Mutating a nanobody against the ribonuclease VapC

Target, bacterial ribonuclease VapC: METSTTSDTVLGFDTGFFQRLYARDAQATTAWDDVRAERAVGAISCITLFELERLGLRGGVLPRDVAEGLVRSLPVTCRVVWLGADDGADRLHRAVRLAHGNGLAMADAIILTSLLDAGATTVYTTDSDFERYDGPVHVVQL

Starting binder, a nanobody (VHH) of 113 residues: QVQLQESGGGLVQPGGSLRLSCAASGTIFRLNEMGWYRQAPGKERELVASILLNFLITYAESVEGRFTISRDNVKNTLYLQMNSLKPEDTAMYYCRDLYTQSWGQGTQVTVSS

Here is the predicted structure of the unmutated complex.
């Protein structure tokens, strides 16, 4: 008899996902509802926390209090991948090779490597550069 | 220290309505994600609804369309408007500050014909 739980499904999110969530994008909302209801595990890189807070300080699309609220909520709600946890040097090494092999900017490569390390099988993003990644992950372009 | 106090529970007939309140103190209420959870006897506590600021609201599928979560950041109060109540909504309802992971003591809702 097999056992199966939806908590085994890991959804990866970059910074753009949270901007689309704020904008009430239907796909983003559905993915987040799955995480909040614990039907899936949400994963983020610590870089996303940095980028969200920076977006809030700059203003514009993401108000400061929205960014601050997200930064307070996400470490409780999601699996956060920190650069100094585990073998951080090895994670950065793998991110460099992923960046070079796929033409990704440094932050994108660290984010994607972190989401893969968290076990993400689906990555929600607004960044078309993630479509360059040819590995075994389903990229949802928002 | 965070203090959360629920009120507004009671006995109601199927199809009726109740409004739960949760008064919060000792926390930065406006910035914290808040939620309502419920626990029926012999079952695990489950999310009913959560809210961050005014925009990130999640409902359990079983209550969507019938329940509405809201907050008053001046009064530091979280609300749950419960309409079209069903016997399966019978449970102890808890307020939670998701950032501090604090719980209230709960308020009983009983839906009985």

The site on the target is almost entirely helical. One side comprises Leu21, Tyr22, Trp32, Asp33, Arg36 and Ala37, along with Arg24 in a loop, and the other runs from Asp65 to Thr77. Residues are numbered sequentially along each chain, not by an antibody scheme. All structures and binding outcomes here come from a model, and none has been measured. Each design carries a mutation in the binder and is compared with the parent, the best design up to that point.

1. Does Leu98Lys do anything to binding at all? Result: Yes, it is predicted to weaken it. Leu98, in CDR3, grazes the target's Arg36 and Val76, while lysine grazes only Val76. The binder's Glu33 gains a hydrogen bond to the target's Thr77, but its Leu47 and Leu56 lose their packing against the target's Arg36 and Trp32. The binder's Phe55 trades a backbone hydrogen bond to the target's Arg24 for packing. A positive charge near Arg36 may be what unsettles the interface. The parent stays.

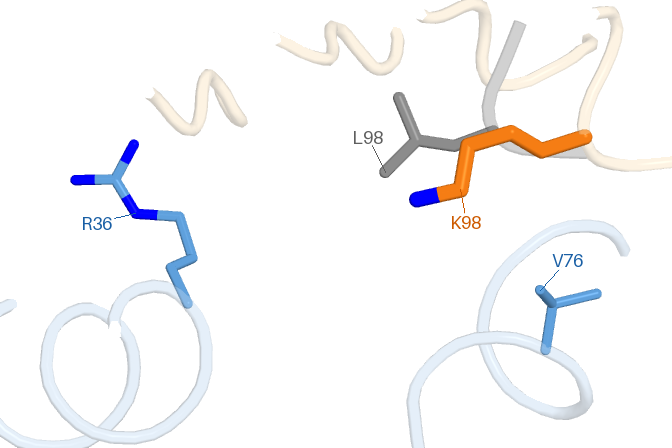
Leu98Lys beside the target's Arg36 and Val76, with the old side chain in gray, the new one in orange and target residues in blue. Here and below, any dashes link polar atoms that lie close in one sampled model; the description keeps to bonds found in a majority of the models.

2. Does Leu31Tyr cost us anything in binding to the target? Result: Yes, a great deal of predicted binding is lost. Leu31, in CDR1, lies against the target's Glu68 and Arg72, whose side chains offer nonpolar stems as well as charged tips. With tyrosine, the model cannot place the binder reliably, so there are no new contacts to inspect. A long ring ending in a hydroxyl may fit poorly here. Leucine is kept.

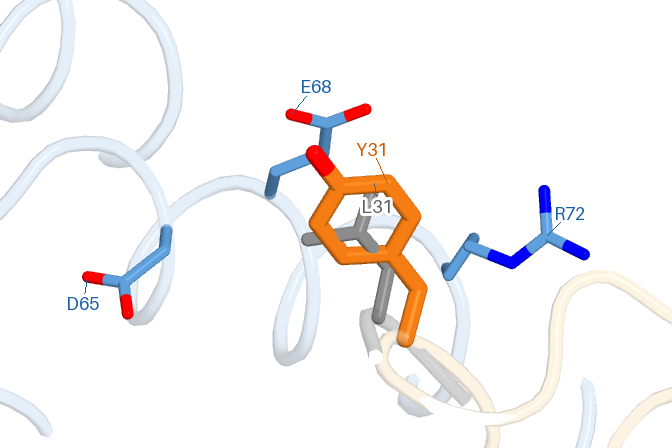
Leu31Tyr with the target's Asp65, Glu68 and Arg72.

3. Does Thr58Ile make the binder–target association less stable? Result: Yes, the modelled association becomes far less stable. Thr58, in CDR2, hydrogen-bonds to the target's Asp33 and packs against both Asp33 and Arg36. The mutant has no dependable pose. Isoleucine keeps threonine's branched shape but lacks its hydroxyl, so it probably leaves the aspartate facing a hydrocarbon where it had a polar partner. The mutation is dropped.

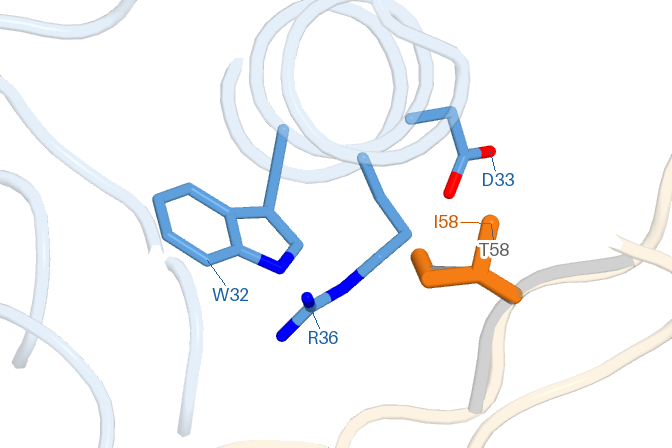
Thr58Ile laid onto the parent's pose, with the target's Trp32, Asp33 and Arg36.

4. Suppose Phe55Asn were present. Would this binder become a poorer binder of the target? Result: Yes, a much poorer one, by prediction. Phe55, in CDR2, rests on the target's Tyr22 and Val66 and has a backbone hydrogen bond to its Arg24. With asparagine, the binder's placement becomes uncertain. A small, polar amide is likely a poor substitute for a ring that covers hydrophobic surface. The parent is unchanged.

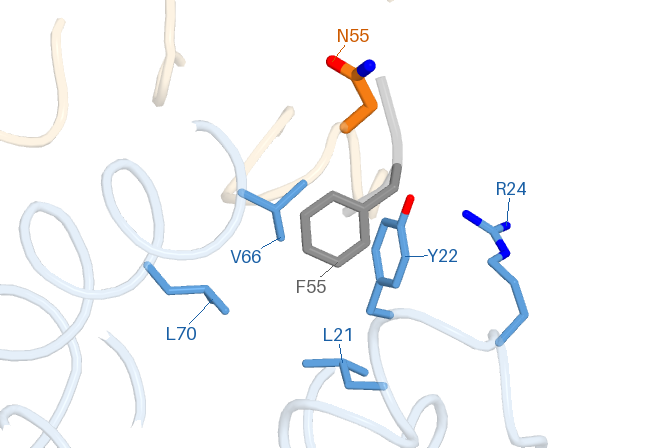
Phe55Asn laid onto the parent's pose, with the target's Leu21, Tyr22, Arg24, Val66 and Leu70.

5. Does Tyr99Gln have any effect on binding? Result: Yes, it is predicted to strengthen it. Tyr99, in CDR3, packs against the target's Arg72. Glutamine keeps that packing and adds a hydrogen bond to the backbone of the same residue, a plausible source of the gain: its flexible side chain can present an amide where a rigid ring cannot. Elsewhere, the binder's Ser50 comes to rest on the target's Arg36, and its Phe55 loses the backbone bond to the target's Arg24. This design becomes the parent.

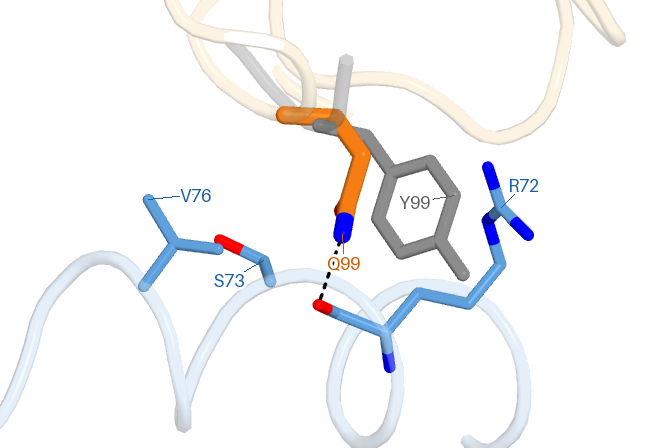
Tyr99Gln with the target's Arg72, Ser73 and Val76.

6. Does Leu31Ile cost us any binding to the target? Result: Yes, binding is expected to drop. Leucine reaches the target's Glu68 and Arg72, whereas isoleucine packs against Arg72 alone. The two are equal in size and similarly hydrophobic, which suggests that shape matters: isoleucine branches closer to the backbone and spreads its bulk differently. Leu31 remains.

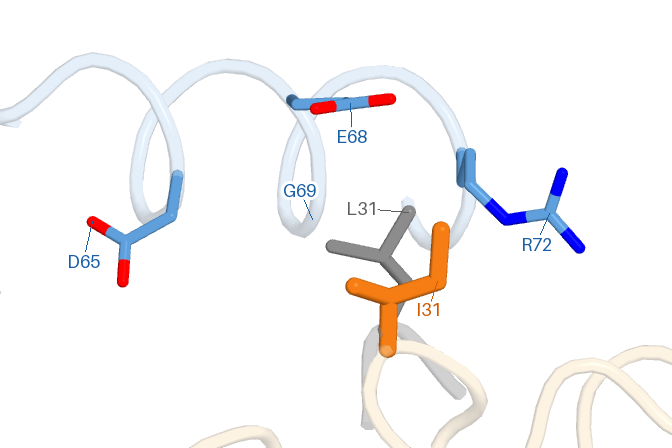
Leu31Ile with the target's Asp65, Glu68, Gly69 and Arg72.

7. Does Leu52Phe make the association less stable? Result: Yes, far less stable in the model. Leu52, in CDR2, sits against the target's Gly69 and Leu70, and no trustworthy pose emerges with phenylalanine. Glycine has no side chain and lets a partner come close to the helix. Leucine may suit that close fit in a way that a wider, rigid ring does not. The parent stays.

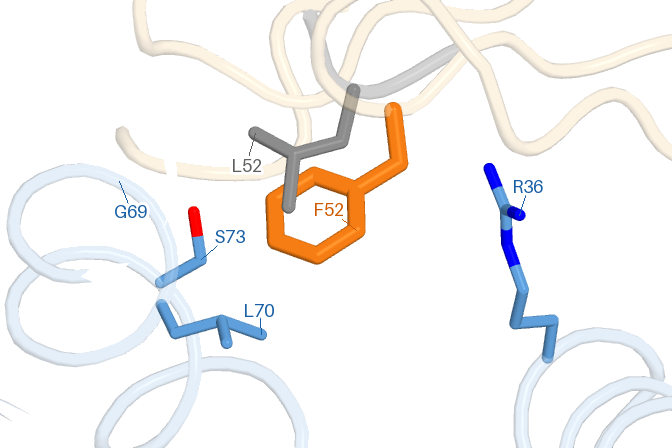
Leu52Phe with the target's Arg36, Gly69, Leu70 and Ser73.

8. Suppose Asn32Met were present. Would this make a poorer binder of the target? Result: Yes, the prediction is a far poorer one. The binder's Asn32, in CDR1, hydrogen-bonds to the target's Arg72. The methionine version cannot be positioned with confidence. Methionine is longer and largely nonpolar, so the loss of the amide's hydrogen bond is a likely cause, though the added length could also contribute. Asparagine is retained.

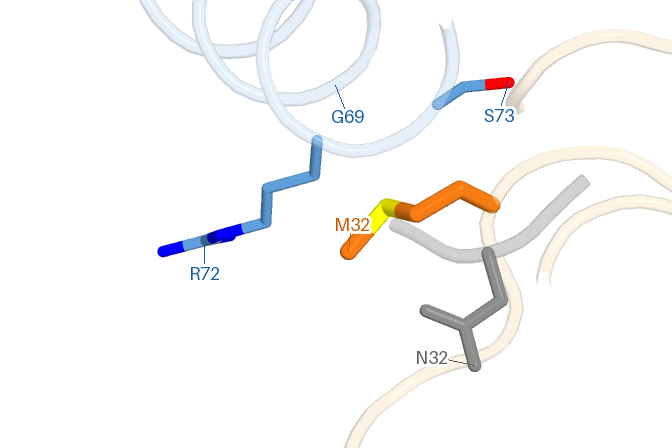
Asn32Met with the target's Gly69, Arg72 and Ser73.

9. Does Leu53Phe do anything to binding at all? Result: Yes, it sharply weakens predicted binding. Leu53, in CDR2, packs against the target's Val66, a natural pairing of aliphatic side chains. With phenylalanine, the model settles on no reliable arrangement. The ring is hydrophobic too, so its bulk or stiffness is the more probable difficulty. The mutation is not carried forward.

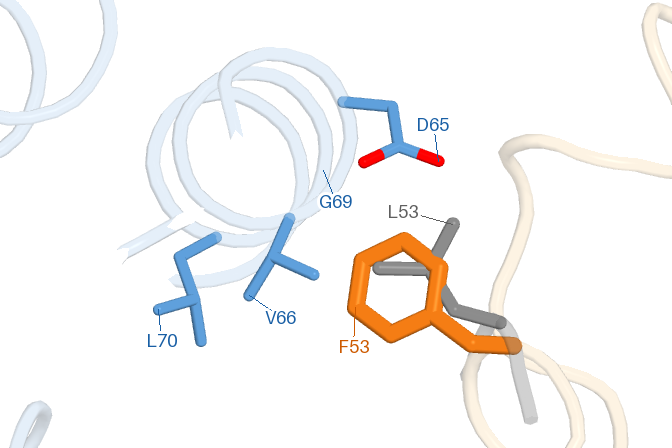
Leu53Phe with the target's Asp65, Val66, Gly69 and Leu70.

10. Does Leu53Ser cost us anything in binding? Result: Yes, the model has it losing binding. Where leucine packs against the target's Val66, serine only brushes Val66 and the neighbouring Asp65. The binder's Ser50 and Leu56 also lose their packing against the target's Arg36 and Trp32, respectively. Serine seems too short and polar to support this stretch of CDR2 against the helix. Leu53 stays.

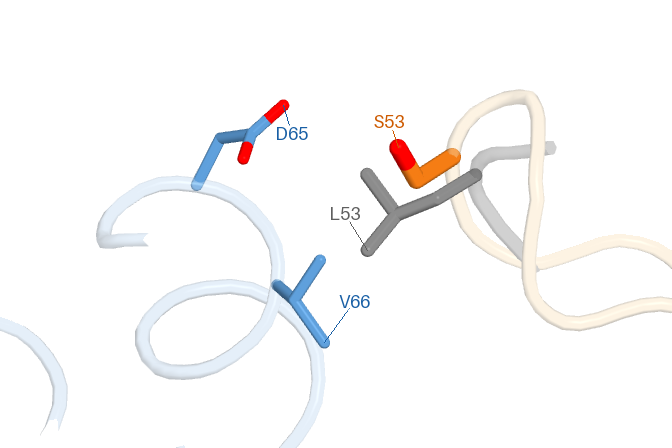
Leu53Ser with the target's Asp65 and Val66.

11. Does Leu31Phe make the binder–target association less stable? Result: Yes, the computed association becomes less stable. Like leucine, phenylalanine packs against the target's Glu68 and Arg72, so the local contacts do not explain the drop. Farther off, the binder's Leu47 and Ser50 lose packing against the target's Arg36, though its Glu33 gains some, and its Leu52 comes away from the target's Gly69. The ring may be accommodated only by shifting the binder. The parent stands.

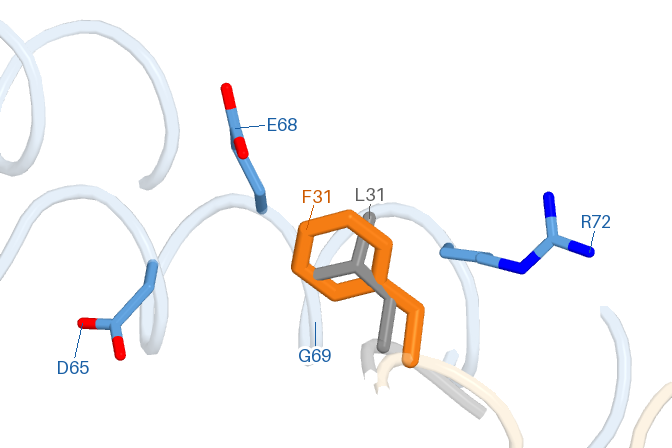
Leu31Phe with the target's Asp65, Glu68, Gly69 and Arg72.

12. Suppose Gln101Lys were present. Would this binder become a poorer binder of the target? Result: Yes, it is expected to be a poorer one. In this parent, Gln101 of CDR3 makes only glancing contact with the target's Val76, and lysine does the same. The binder's Ser50 loses its packing against the target's Arg36, but the contacts offer little explanation. Added positive charge may be unwelcome at a site that already bears arginines. Glutamine is kept.

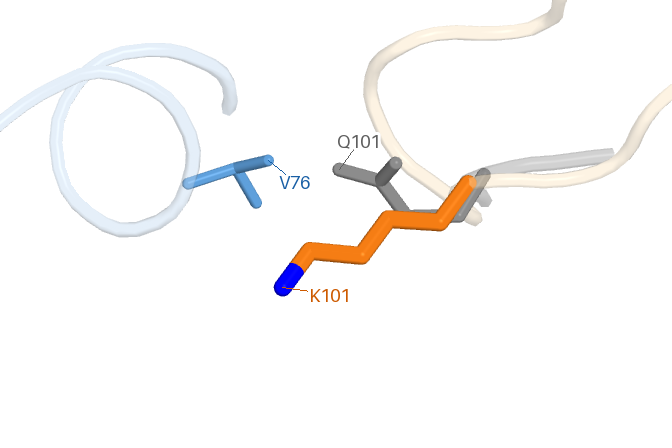
Gln101Lys with the target's Val76.

13. Does Phe55Trp change binding at all? Result: Yes, it strengthens binding in the model. Phenylalanine packs against the target's Tyr22 and Val66. Tryptophan keeps these, extends to the target's Leu21 and Leu70, and restores the backbone hydrogen bond to its Arg24, although the binder's Leu52 loses its packing against the target's Gly69. The larger indole appears to fill this hydrophobic patch more completely, which agrees with the poor showing of asparagine here. This design, carrying Tyr99Gln + Phe55Trp, becomes the parent.

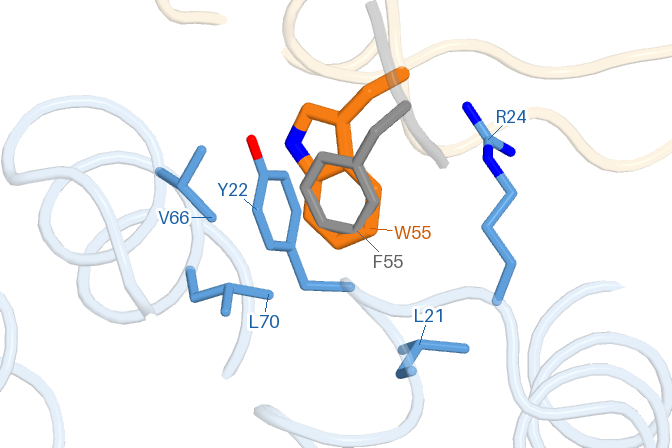
Phe55Trp with the target's Leu21, Tyr22, Arg24, Val66 and Leu70.

14. Does Leu53Met cost us anything in binding to the target? Result: No cost; predicted binding holds about level. In the new parent, Leu53 only skims the target's Asp65, Val66 and Gly69. Methionine packs against Asp65, and the binder's Leu52 settles against the target's Ser73. Being flexible and close to leucine in size, methionine can probably adapt where phenylalanine is too bulky and serine too small. With no clear gain, the parent stays.

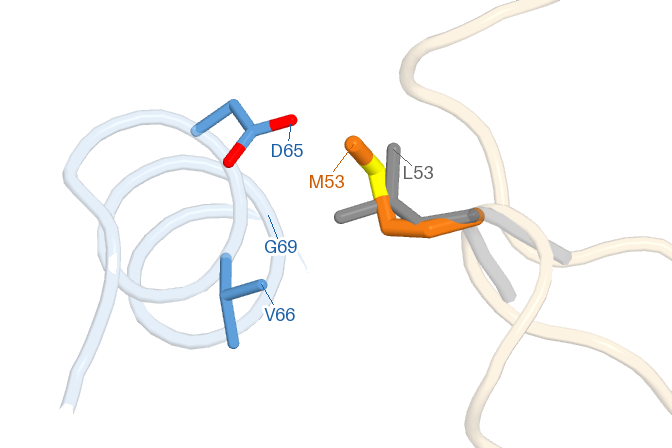
Leu53Met with the target's Asp65, Val66 and Gly69.

15. Does Leu52Ser make the association less stable? Result: Yes, it is predicted to become much less stable. By now Leu52 lies only lightly against the target's Gly69 and Ser73, yet serine leaves the binder without a credible pose. Such faint contacts do not account for so large an effect. Since phenylalanine also fares badly, leucine may supply just the volume needed to fill the space or shape CDR2. It remains in place.

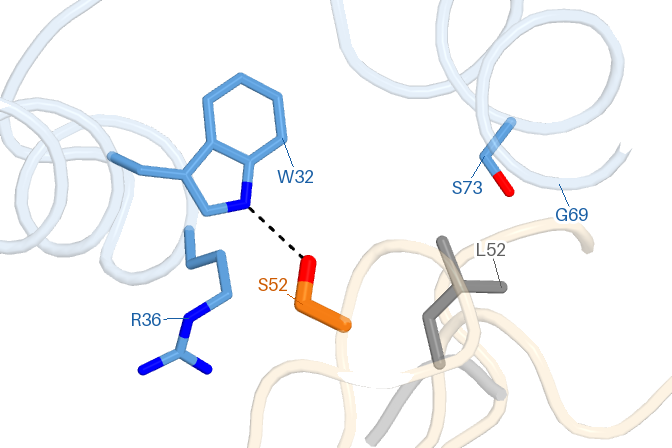
Leu52Ser with the target's Trp32, Arg36, Gly69 and Ser73.

16. Suppose Ser50Glu were present. Would the nanobody become a poorer binder of the target? Result: Yes, a far poorer one in the model. Ser50, in CDR2, rests against the target's Arg36. Glutamate could in principle pair with that arginine, but the mutant's pose is too uncertain to read. Arg36 already has a salt bridge with the binder's Glu33, and another long, acidic side chain may crowd the spot and repel that glutamate. The mutation is dropped.

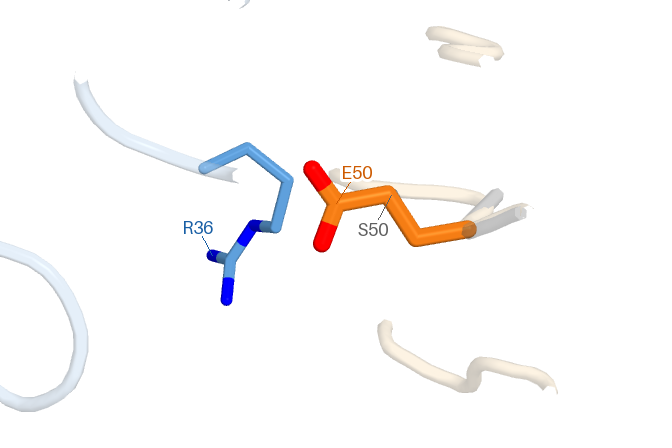
Ser50Glu laid onto the parent's pose, with the target's Arg36.

17. Does Ser50Thr do anything to binding at all? Result: Yes, it is expected to weaken it. Threonine packs against the target's Arg36 as serine does. The binder's Leu52 gains packing against the target's Ser73, but its Trp55 loses the backbone hydrogen bond to the target's Arg24. Even an extra methyl group may nudge the loop, which, together with the glutamate result, suggests there is little spare room. Serine is retained.

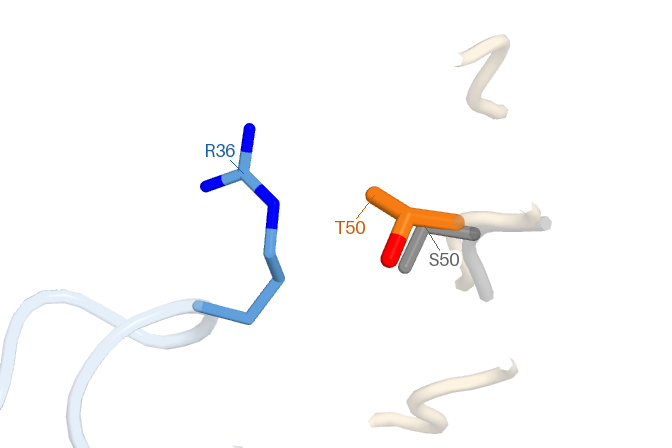
Ser50Thr with the target's Arg36.

18. Does Leu53Ile cost us anything in binding to the target? Result: Yes, predicted binding is lost. Leucine's light touch on the target's Asp65, Val66 and Gly69 gives way to isoleucine packing against Gly69, and the binder's Leu52 gains packing against the target's Gly69, Leu70 and Ser73. These added contacts do not explain a worse outcome. Branching next to the backbone, which leucine and methionine both lack, may strain the loop. The parent stays.

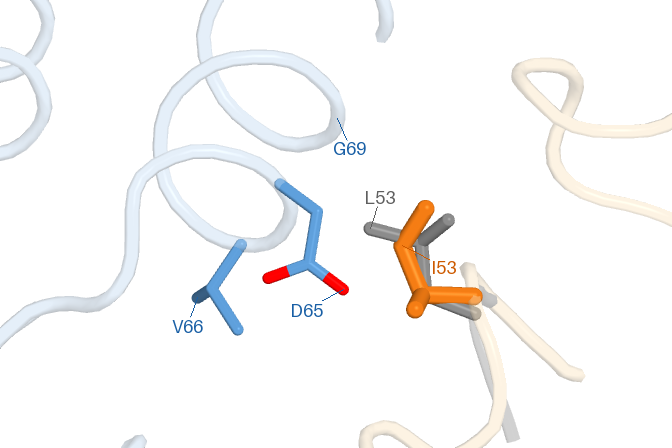
Leu53Ile with the target's Asp65, Val66 and Gly69.

The best design overall is design 13, which differs from the start by Tyr99Gln + Phe55Trp. Its predicted binding is far better than the starting nanobody's, and the model is moderately confident of its interface.

Final binder: QVQLQESGGGLVQPGGSLRLSCAASGTIFRLNEMGWYRQAPGKERELVASILLNWLITYAESVEGRFTISRDNVKNTLYLQMNSLKPEDTAMYYCRDLQTQSWGQGTQVTVSS

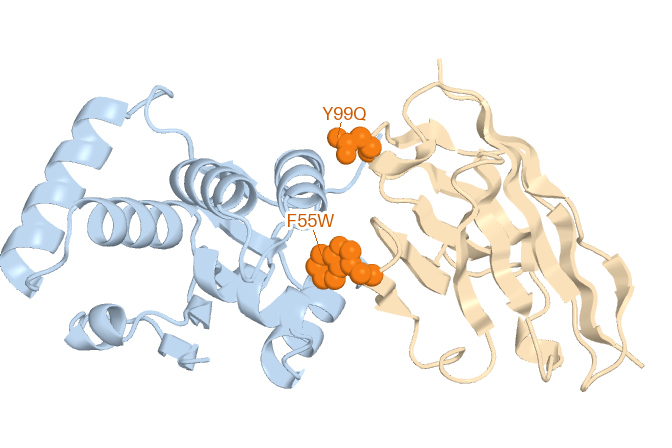
The whole final complex, with the target in pale blue, the binder in pale orange and the side chains that differ from the start as orange spheres.

What does this target want from a binder? The predictions favor a large aromatic side chain at binder position 55, with tryptophan the best of those tried, covering the target's Leu21, Tyr22, Val66 and Leu70. Beside it, the binder's Leu56 lies against the target's Leu21 and Trp32. Around the target's Arg72, they favor leucine at 31 for packing and amides for hydrogen bonding: asparagine at 32 and glutamine at 99.

Around the target's Asp33 and Arg36, the predictions favor threonine's hydroxyl at binder position 58 and a small serine at 50, with the binder's Leu47 and Leu98 adding packing. The binder's Glu33 forms a salt bridge with the target's Arg36 and a hydrogen bond to its Ser73. Positions 33, 47 and 56 are never mutated, so their importance is inferred from contacts alone. Along the helix bearing the target's Gly69, medium-sized aliphatic side chains do best: leucine at 52, and leucine or methionine at 53.

The predictions argue against aromatic rings at binder positions 31, 52 and 53, isoleucine at 31 and 53, and small polar side chains at 52, 53 and 55. They also disfavor hydrophobic replacements for the hydrogen-bonding residues at 32 and 58, larger side chains at 50, and lysine at 98 or 101.